# Minibinder variants against a lasso peptide biosynthesis B2 protein

Target, lasso peptide biosynthesis B2 protein from Isoptericola: MSGADVARRAARRLGRVPVALGAAGRVLAAEALLRTTRLPTMARLMGTPLASRDDAASAVAGPLDLSDAEARRMRAVGRVLRLSPFGSTCLRRALCAGHALRRRGPRLVVGVAKRDGVVSAHAWLVVDGVNLDPDGSVEFLPLSLGEGSVTA

Starting binder: DSDEEEMKKLIEKLSRKVDELLKMHKERKKKGKKMSKEEKKLIKEILEDLNELYKNFGLFPPNPEEFFEFLQ

Structure prediction before any mutation:
Amino acid sequence: MSGADVARRAARRLGRVPVALGAAGRVLAAEALLRTTRLPTMARLMGTPLASRDDAASAVAGPLDLSDAEARRMRAVGRVLRLSPFGSTCLRRALCAGHALRRRGPRLVVGVAKRDGVVSAHAWLVVDGVNLDPDGSVEFLPLSLGEGSVTA
Amino acid sequence: DSDEEEMKKLIEKLSRKVDELLKMHKERKKKGKKMSKEEKKLIKEILEDLNELYKNFGLFPPNPEEFFEFLQ
Repeated sequence: MSGADVARRAARRLGRVPVALGAAGRVLAAEALLRTTRLPTMARLMGTPLASRDDAASAVAGPLDLSDAEARRMRAVGRVLRLSPFGSTCLRRALCAGHALRRRGPRLVVGVAKRDGVVSAHAWLVVDGVNLDPDGSVEFLPLSLGEGSVTA
Repeated sequence: DSDEEEMKKLIEKLSRKVDELLKMHKERKKKGKKMSKEEKKLIKEILEDLNELYKNFGLFPPNPEEFFEFLQ
């Protein structure tokens, strides 16, 4: 193993520190907003406003083509949340992932279901018409307030 | 204990509102009508109850397919 190989590995590790610090900042920002504001405002401030019902219903399963930088941010969010004392809940994951992808115009969907007497809620993202959690979201009715534009 | 009882009461309140919303949605879908003012108000109330669950108890109700996914 050459000294150049060692230097490249060290540089890659140092490059991960800014991405991890960014993810930690997203997690802390989401937690602060969750404690100080309401869901619609929090989603908007994180850059992933709540989806309309039509946006949620028209989204399809499929691959979302992420740049290397976007993929690194998404992986870092996952790692930081798993280590977080706040927990890695679906809402926290969706808010932080949405902020990490905010330039793509993501929408946060919150849905509810009731099965065998048990109420459930779930949160996921829609980006570029793609449902990022198609298996986990299938039974949930999206909660949407913005649906006055639907005409038949 | 008292935190558990408060959480249970909030979940029960949320459950009743979800029942009502699902009923309104089903009937509105049959008739092809737009979302009513009452349905919009109920959605807002459900979102606030979910936010309270999250803020006070760190919980989002579990996905029924994976049984308490938020506990992972």

Every structure and binding outcome here is computed, and none has been measured.

## Leu21Lys

Suppose Leu21Lys is introduced into the starting binder, the first parent sequence. What happens to predicted binding?

Result: It weakens, so the parent stays. Leu21, in binder helix 1, rests against target Leu141. The variant has no reliable placement, perhaps because a charged lysine suits this hydrophobic contact poorly.

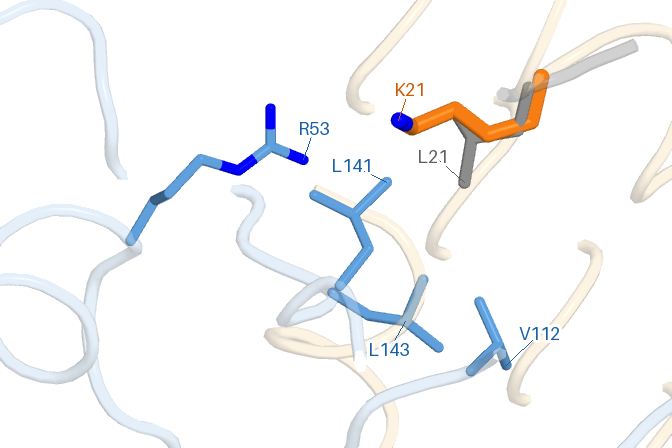
Leu21Lys overlaid on the parent's pose near target Leu141 and Leu143, with the old side chain gray, the new orange and target residues blue. Each close-up shows one of several predicted models, with close polar atoms joined by dashes; some don't hold up in repeat predictions, and the text doesn't count them.

## Leu21Arg, Lys34Phe, Lys55Arg

True or false: these replacements boost predicted affinity.

Result: False; it stays about level, and the parent is retained. In a shifted pose, Arg21 keeps the contact with target Leu141 and hydrogen-bonds to the Pro142 backbone, possibly offsetting its charge. Loop residue Phe34 only grazes target Arg53. Arg55, in helix 2, preserves the hydrogen bond to target Thr37's backbone and adds contact with Arg35.

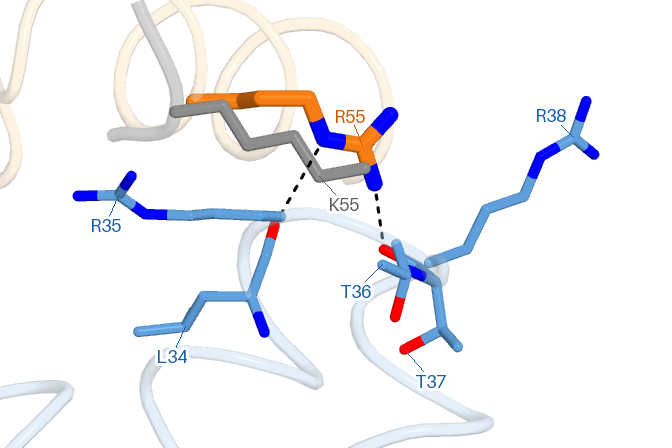
Lys55Arg near target Arg35 and Thr37.

## Ser15Leu, Leu22Tyr, Lys34Val

Do these replacements leave predicted binding unchanged?

Result: No, it falls sharply, and the parent stays. In helix 1, Ser15 hydrogen-bonds to target Lys114, which leucine's side chain cannot do, and Leu22 meets target Leu141. Binder Lys34 has no stable partner. The variant's placement is uncertain, and no single cause is isolated.

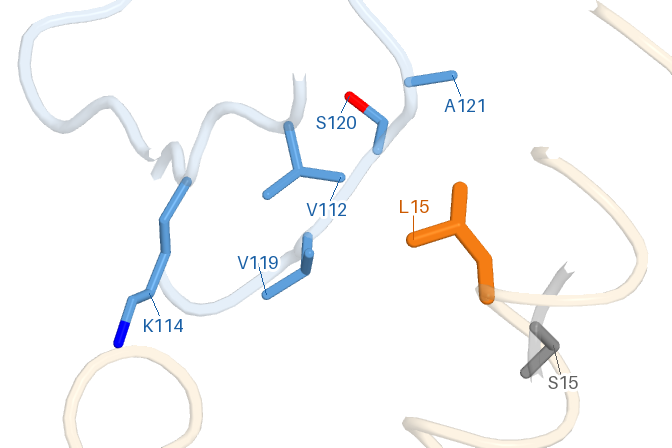
Ser15Leu near target Lys114 and Val119.

## Ile43Tyr

Does Ile43Tyr help or hurt predicted binding?

Result: It hurts greatly and is dropped. Ile43, in helix 2, nestles against target Leu143, Ser144 and Leu145. The variant lacks a dependable pose, suggesting that tyrosine's larger ring fits this loop badly.

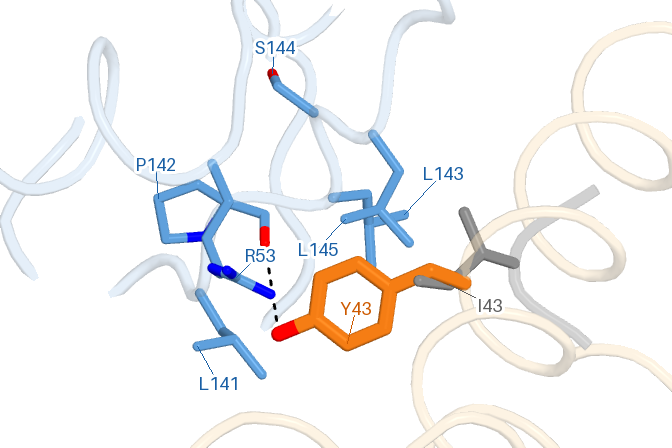
Ile43Tyr beside target Leu143, Ser144 and Leu145.

## Asp19Gln, Pro62His

With these replacements, is the binder predicted to become less sticky?

Result: Yes, less sticky, so the parent stays. Neutral glutamine cannot reproduce the salt bridge from Asp19, in helix 1, to target Lys114. Loop residue Pro62 has no consistent contact to lose. The variant's pose is unresolved, and either replacement could be responsible.

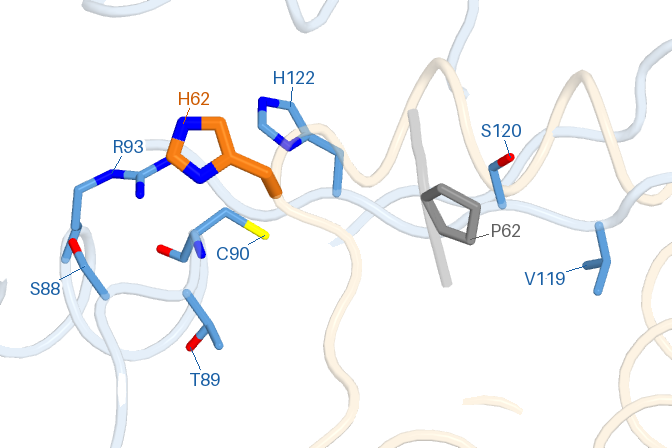
Pro62His overlaid on the parent's pose near target Thr89 and Cys90.

## Leu47Lys, Glu48Ala, Tyr54Gly

Suppose these replacements enter helix 2. What happens to predicted binding?

Result: It weakens severely, and they are discarded. In the parent, Leu47 meets target Val110 and Leu143, Glu48 forms a salt bridge with Arg38, and Tyr54 lies against Leu34 and Leu91. Each replacement could disrupt its site, and no clear binding arrangement emerges.

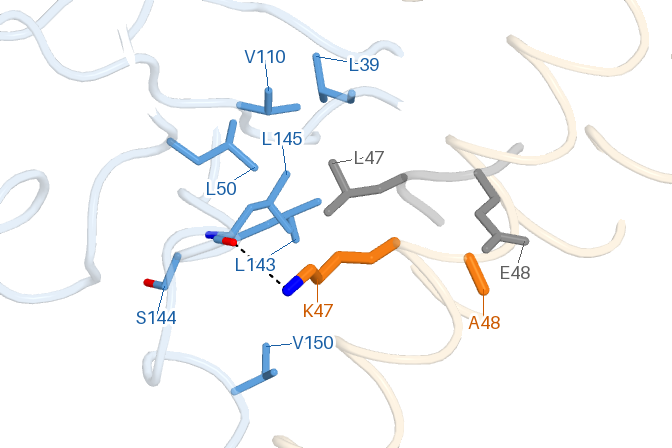
Leu47Lys and Glu48Ala, with target Leu39, Val110 and Leu143.

## Ile43Lys

True or false: Ile43Lys raises predicted affinity.

Result: False; it plunges, and isoleucine stays. The variant cannot be placed reliably. Beside target Leu143 and Leu145, a compact hydrophobic side chain probably serves better than a flexible, charged one.

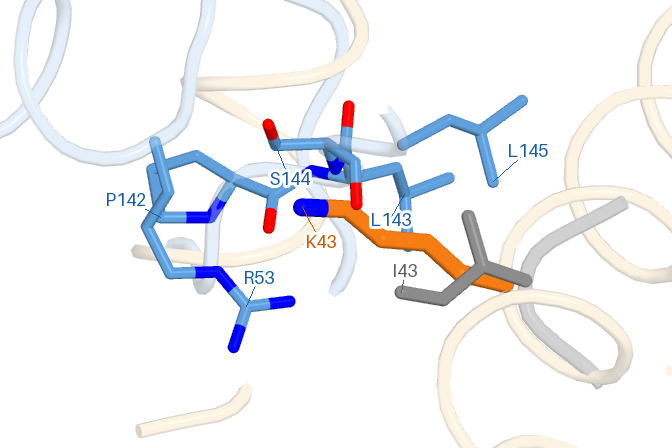
Ile43Lys overlaid on the parent's pose near target Leu143 and Leu145.

## Leu21Ala, Glu65Ser, Phe70Glu

Do these replacements leave predicted binding unchanged?

Result: No, it declines, and the parent stays. The variant's pose is uncertain, but alanine may be too short to reach target Leu141. Glu65 and Phe70, in helix 3, make no lasting target contacts, though replacing them could affect the fold.

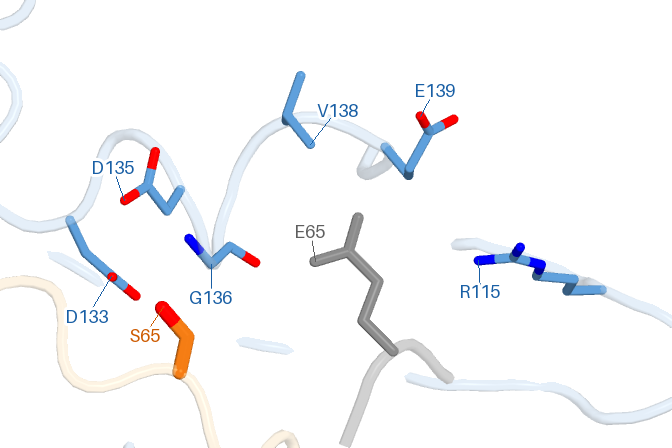
Glu65Ser overlaid on the parent's pose near target Arg115 and Asp135.

## Leu14Met, Tyr54Gln

Does this pair help or hurt predicted binding?

Result: It helps, and becomes the parent sequence. Met14, in helix 1, retains contact with target Val119, and Gln54 with Leu34 and Leu91. The pose shifts, and binder Phe60 gains contact with target Ala123. These flexible side chains may let the binder settle better, but neither can be credited alone.

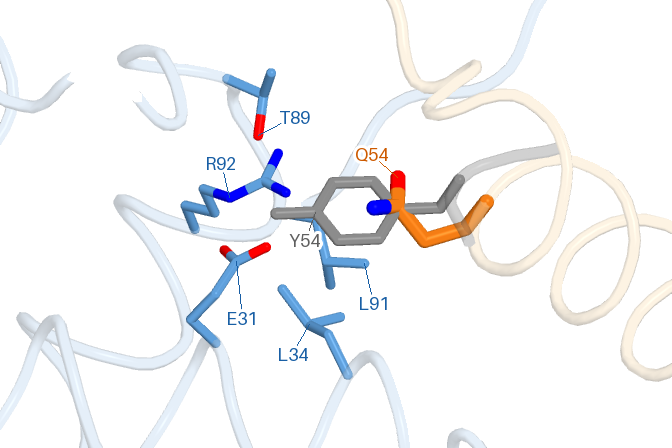
Tyr54Gln beside target Leu34 and Leu91.

## Asp19Glu, Lys44Trp

With this pair, is the binder predicted to become less sticky?

Result: Yes, far less, so the parent stays. Glu19 maintains the salt bridge to target Lys114, while Trp44, in helix 2, keeps contact with Leu145 and adds Pro40. Binder Met14 loses target Val119, but the contacts hardly explain so large a drop.

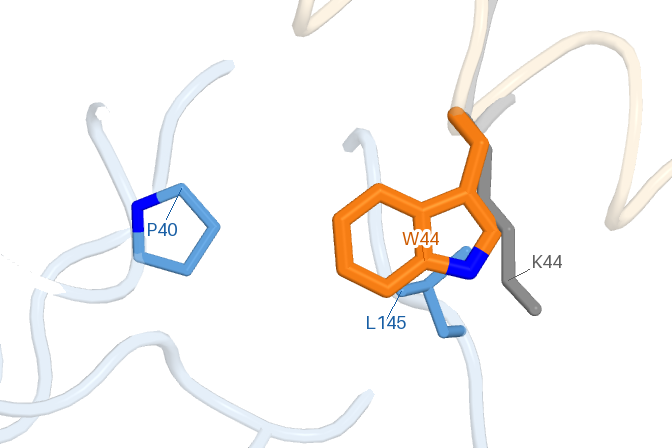
Lys44Trp beside target Pro40 and Leu145.

## Met14Glu

Suppose Met14Glu is introduced. What happens to predicted binding?

Result: It weakens greatly, so methionine stays. Glu14 only brushes target Val119, a nonpolar neighbour that leucine and methionine probably suit better than a carboxylate does. The pose shifts, separating binder Ser15 from Val119 and binder Phe60 from target Ala123.

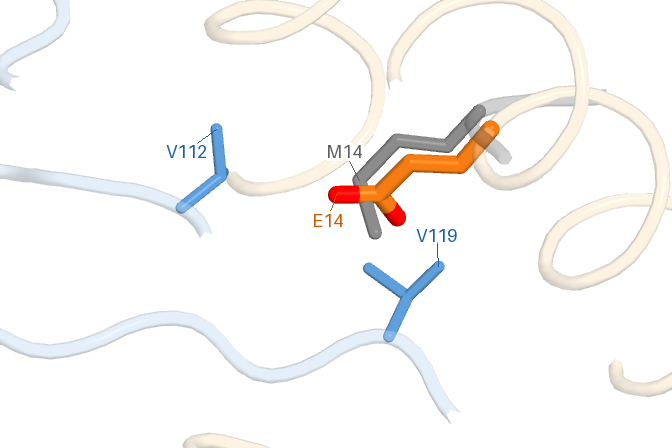
Met14Glu near target Val112 and Val119.

## Leu47Ala, Phe67Val

True or false: this pair boosts predicted affinity.

Result: False; it drops steeply, and the parent stays. No trustworthy pose emerges. Alanine probably leaves a gap against target Val110 and Leu143. Phe67, in helix 3, has no persistent target contact here, but its replacement may also contribute.

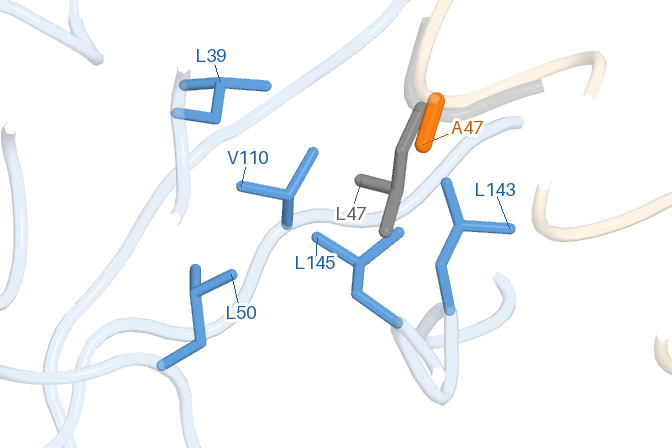
Leu47Ala near target Val110 and Leu143.

## Pro62Glu

Does Pro62Glu leave predicted binding unchanged?

Result: No, it rises, and Glu62 joins the parent sequence. Unlike proline, glutamate engages target Thr89 and Cys90, hydrogen-bonding to the latter's backbone. Binder Pro61 also gains a backbone-to-backbone hydrogen bond with target Ala121. These bonds plausibly anchor the binder's loop.

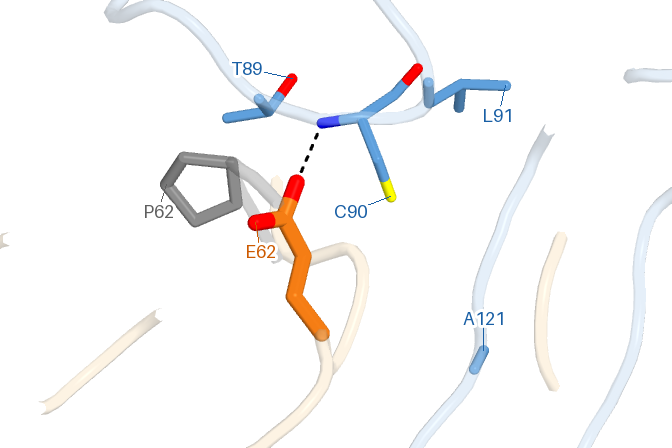
Pro62Glu near target Thr89 and Cys90, with the parent overlaid on the new pose.

## Leu47Met, Asn51Ser, Lys55Met

Do these helix 2 replacements help or hurt predicted binding?

Result: They help, and all carry forward. In this parent, Leu47 meets only target Leu143; Met47 also reaches Leu39, Pro40, Leu50 and Val110. Ser51 preserves asparagine's hydrogen bond to target Leu39's backbone. Where Lys55 skims target Leu34, Met55 lies along Arg35 through Arg38. Binder Phe68 also gains target Val118. Broader packing may explain the shared gain.

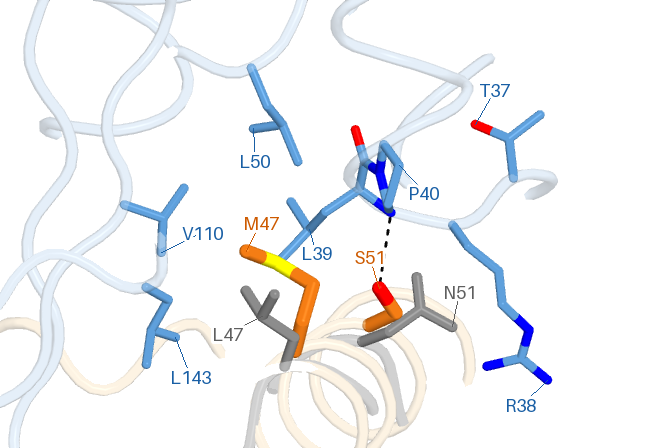
Leu47Met and Asn51Ser near target Arg38, Leu39, Val110 and Leu143.

## Phe67Ile

With Phe67Ile, is the binder predicted to become less sticky?

Result: No, stickier, and Ile67 enters the parent sequence. Phe67 now touches target Val118 and Val119, whereas isoleucine touches only Val118. The smaller hydrophobic side chain may fit more comfortably, but the contacts alone do not explain the gain.

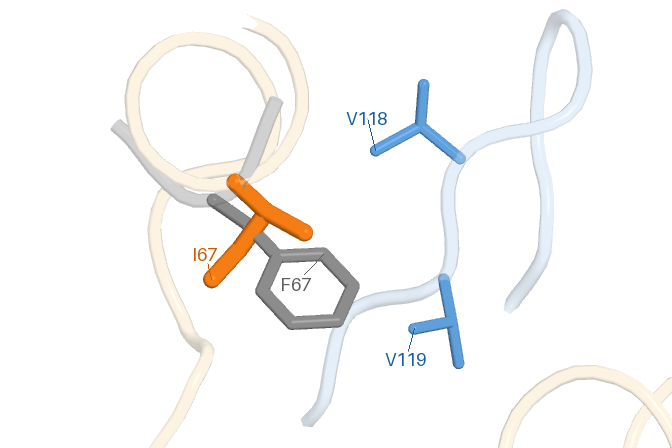
Phe67Ile beside target Val118 and Val119.

## Ser15Asp, Pro61Gly

Suppose this pair is introduced. What happens to predicted binding?

Result: It weakens, so the parent stays. Asp15 trades serine's hydrogen bond with target Lys114 for a salt bridge and loses Val119. Gly61 gives up proline's backbone bond to target Ala121. Binder Val18 and Leu22 gain contact with Lys114, but Glu62 loses its bond to target Cys90. Glycine may loosen the loop, though its effect is not isolated.

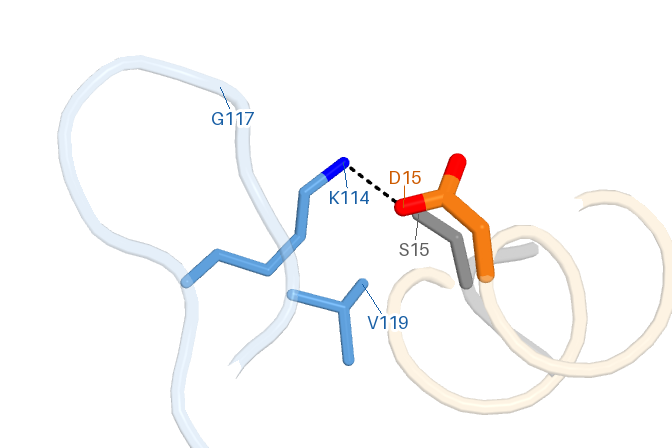
Ser15Asp near target Lys114 and Val119.

## Ser15Asp, Ile43Lys, Pro61Gly

True or false: these replacements together raise predicted affinity.

Result: False; it falls, and the parent stays. Asp15 again pairs with target Lys114, and Gly61 scarcely reaches Ala121. In a shifted pose, Lys43 keeps contact with target Leu143 and Leu145 and hydrogen-bonds to the Pro142 and Ser144 backbones. Binder Glu62, however, loses target Thr89 and Cys90, which may outweigh the new bonds.

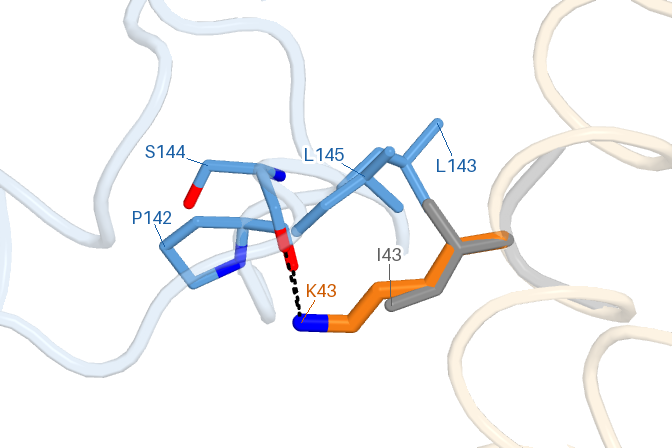
Ile43Lys beside target Pro142, Leu143, Ser144 and Leu145.

## What the predictions favor

The best design carries Leu14Met, Leu47Met, Asn51Ser, Tyr54Gln, Lys55Met, Pro62Glu and Phe67Ile. It is predicted to bind far better than the starting binder, with a confidently modelled interface.

Final sequence: DSDEEEMKKLIEKMSRKVDELLKMHKERKKKGKKMSKEEKKLIKEIMEDLSELQMNFGLFPENPEEIFEFLQ

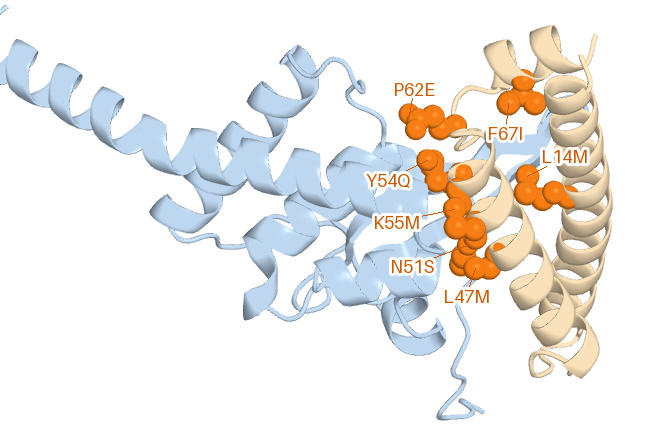
The final complex, with the target pale blue, the binder pale orange and side chains differing from the start as orange spheres.

The predictions favor aliphatic or methionine side chains against this target's hydrophobic patches: binder Met14 at Val119, Leu21 at Leu141, Ile43 at Leu143 and Leu145, Met47 around Leu39 and Val110, and Ile67 at Val118. The best design also sets Gln54 against target Leu34 and Leu91, and Met55 along the target's Thr36 to Arg38 stretch.

Polar contacts complete the modelled interface. Binder Ser15 and Asp19 engage target Lys114, Glu48 pairs with Arg38, and Ser51 bonds to the Leu39 backbone. In the binder's loop, Phe60 supplies aromatic packing, while Pro61 and Glu62 hydrogen-bond to the backbones of target Ala121 and Cys90.

The predictions disfavor glutamate at binder position 14, lysine at 21 or 43, and tyrosine at 43. Less certainly, because they appear only in combinations, they also disfavor alanine at 21, alanine or lysine at 47, and glycine at 61. An added salt bridge or hydrogen bond does not ensure better predicted binding when other contacts are lost.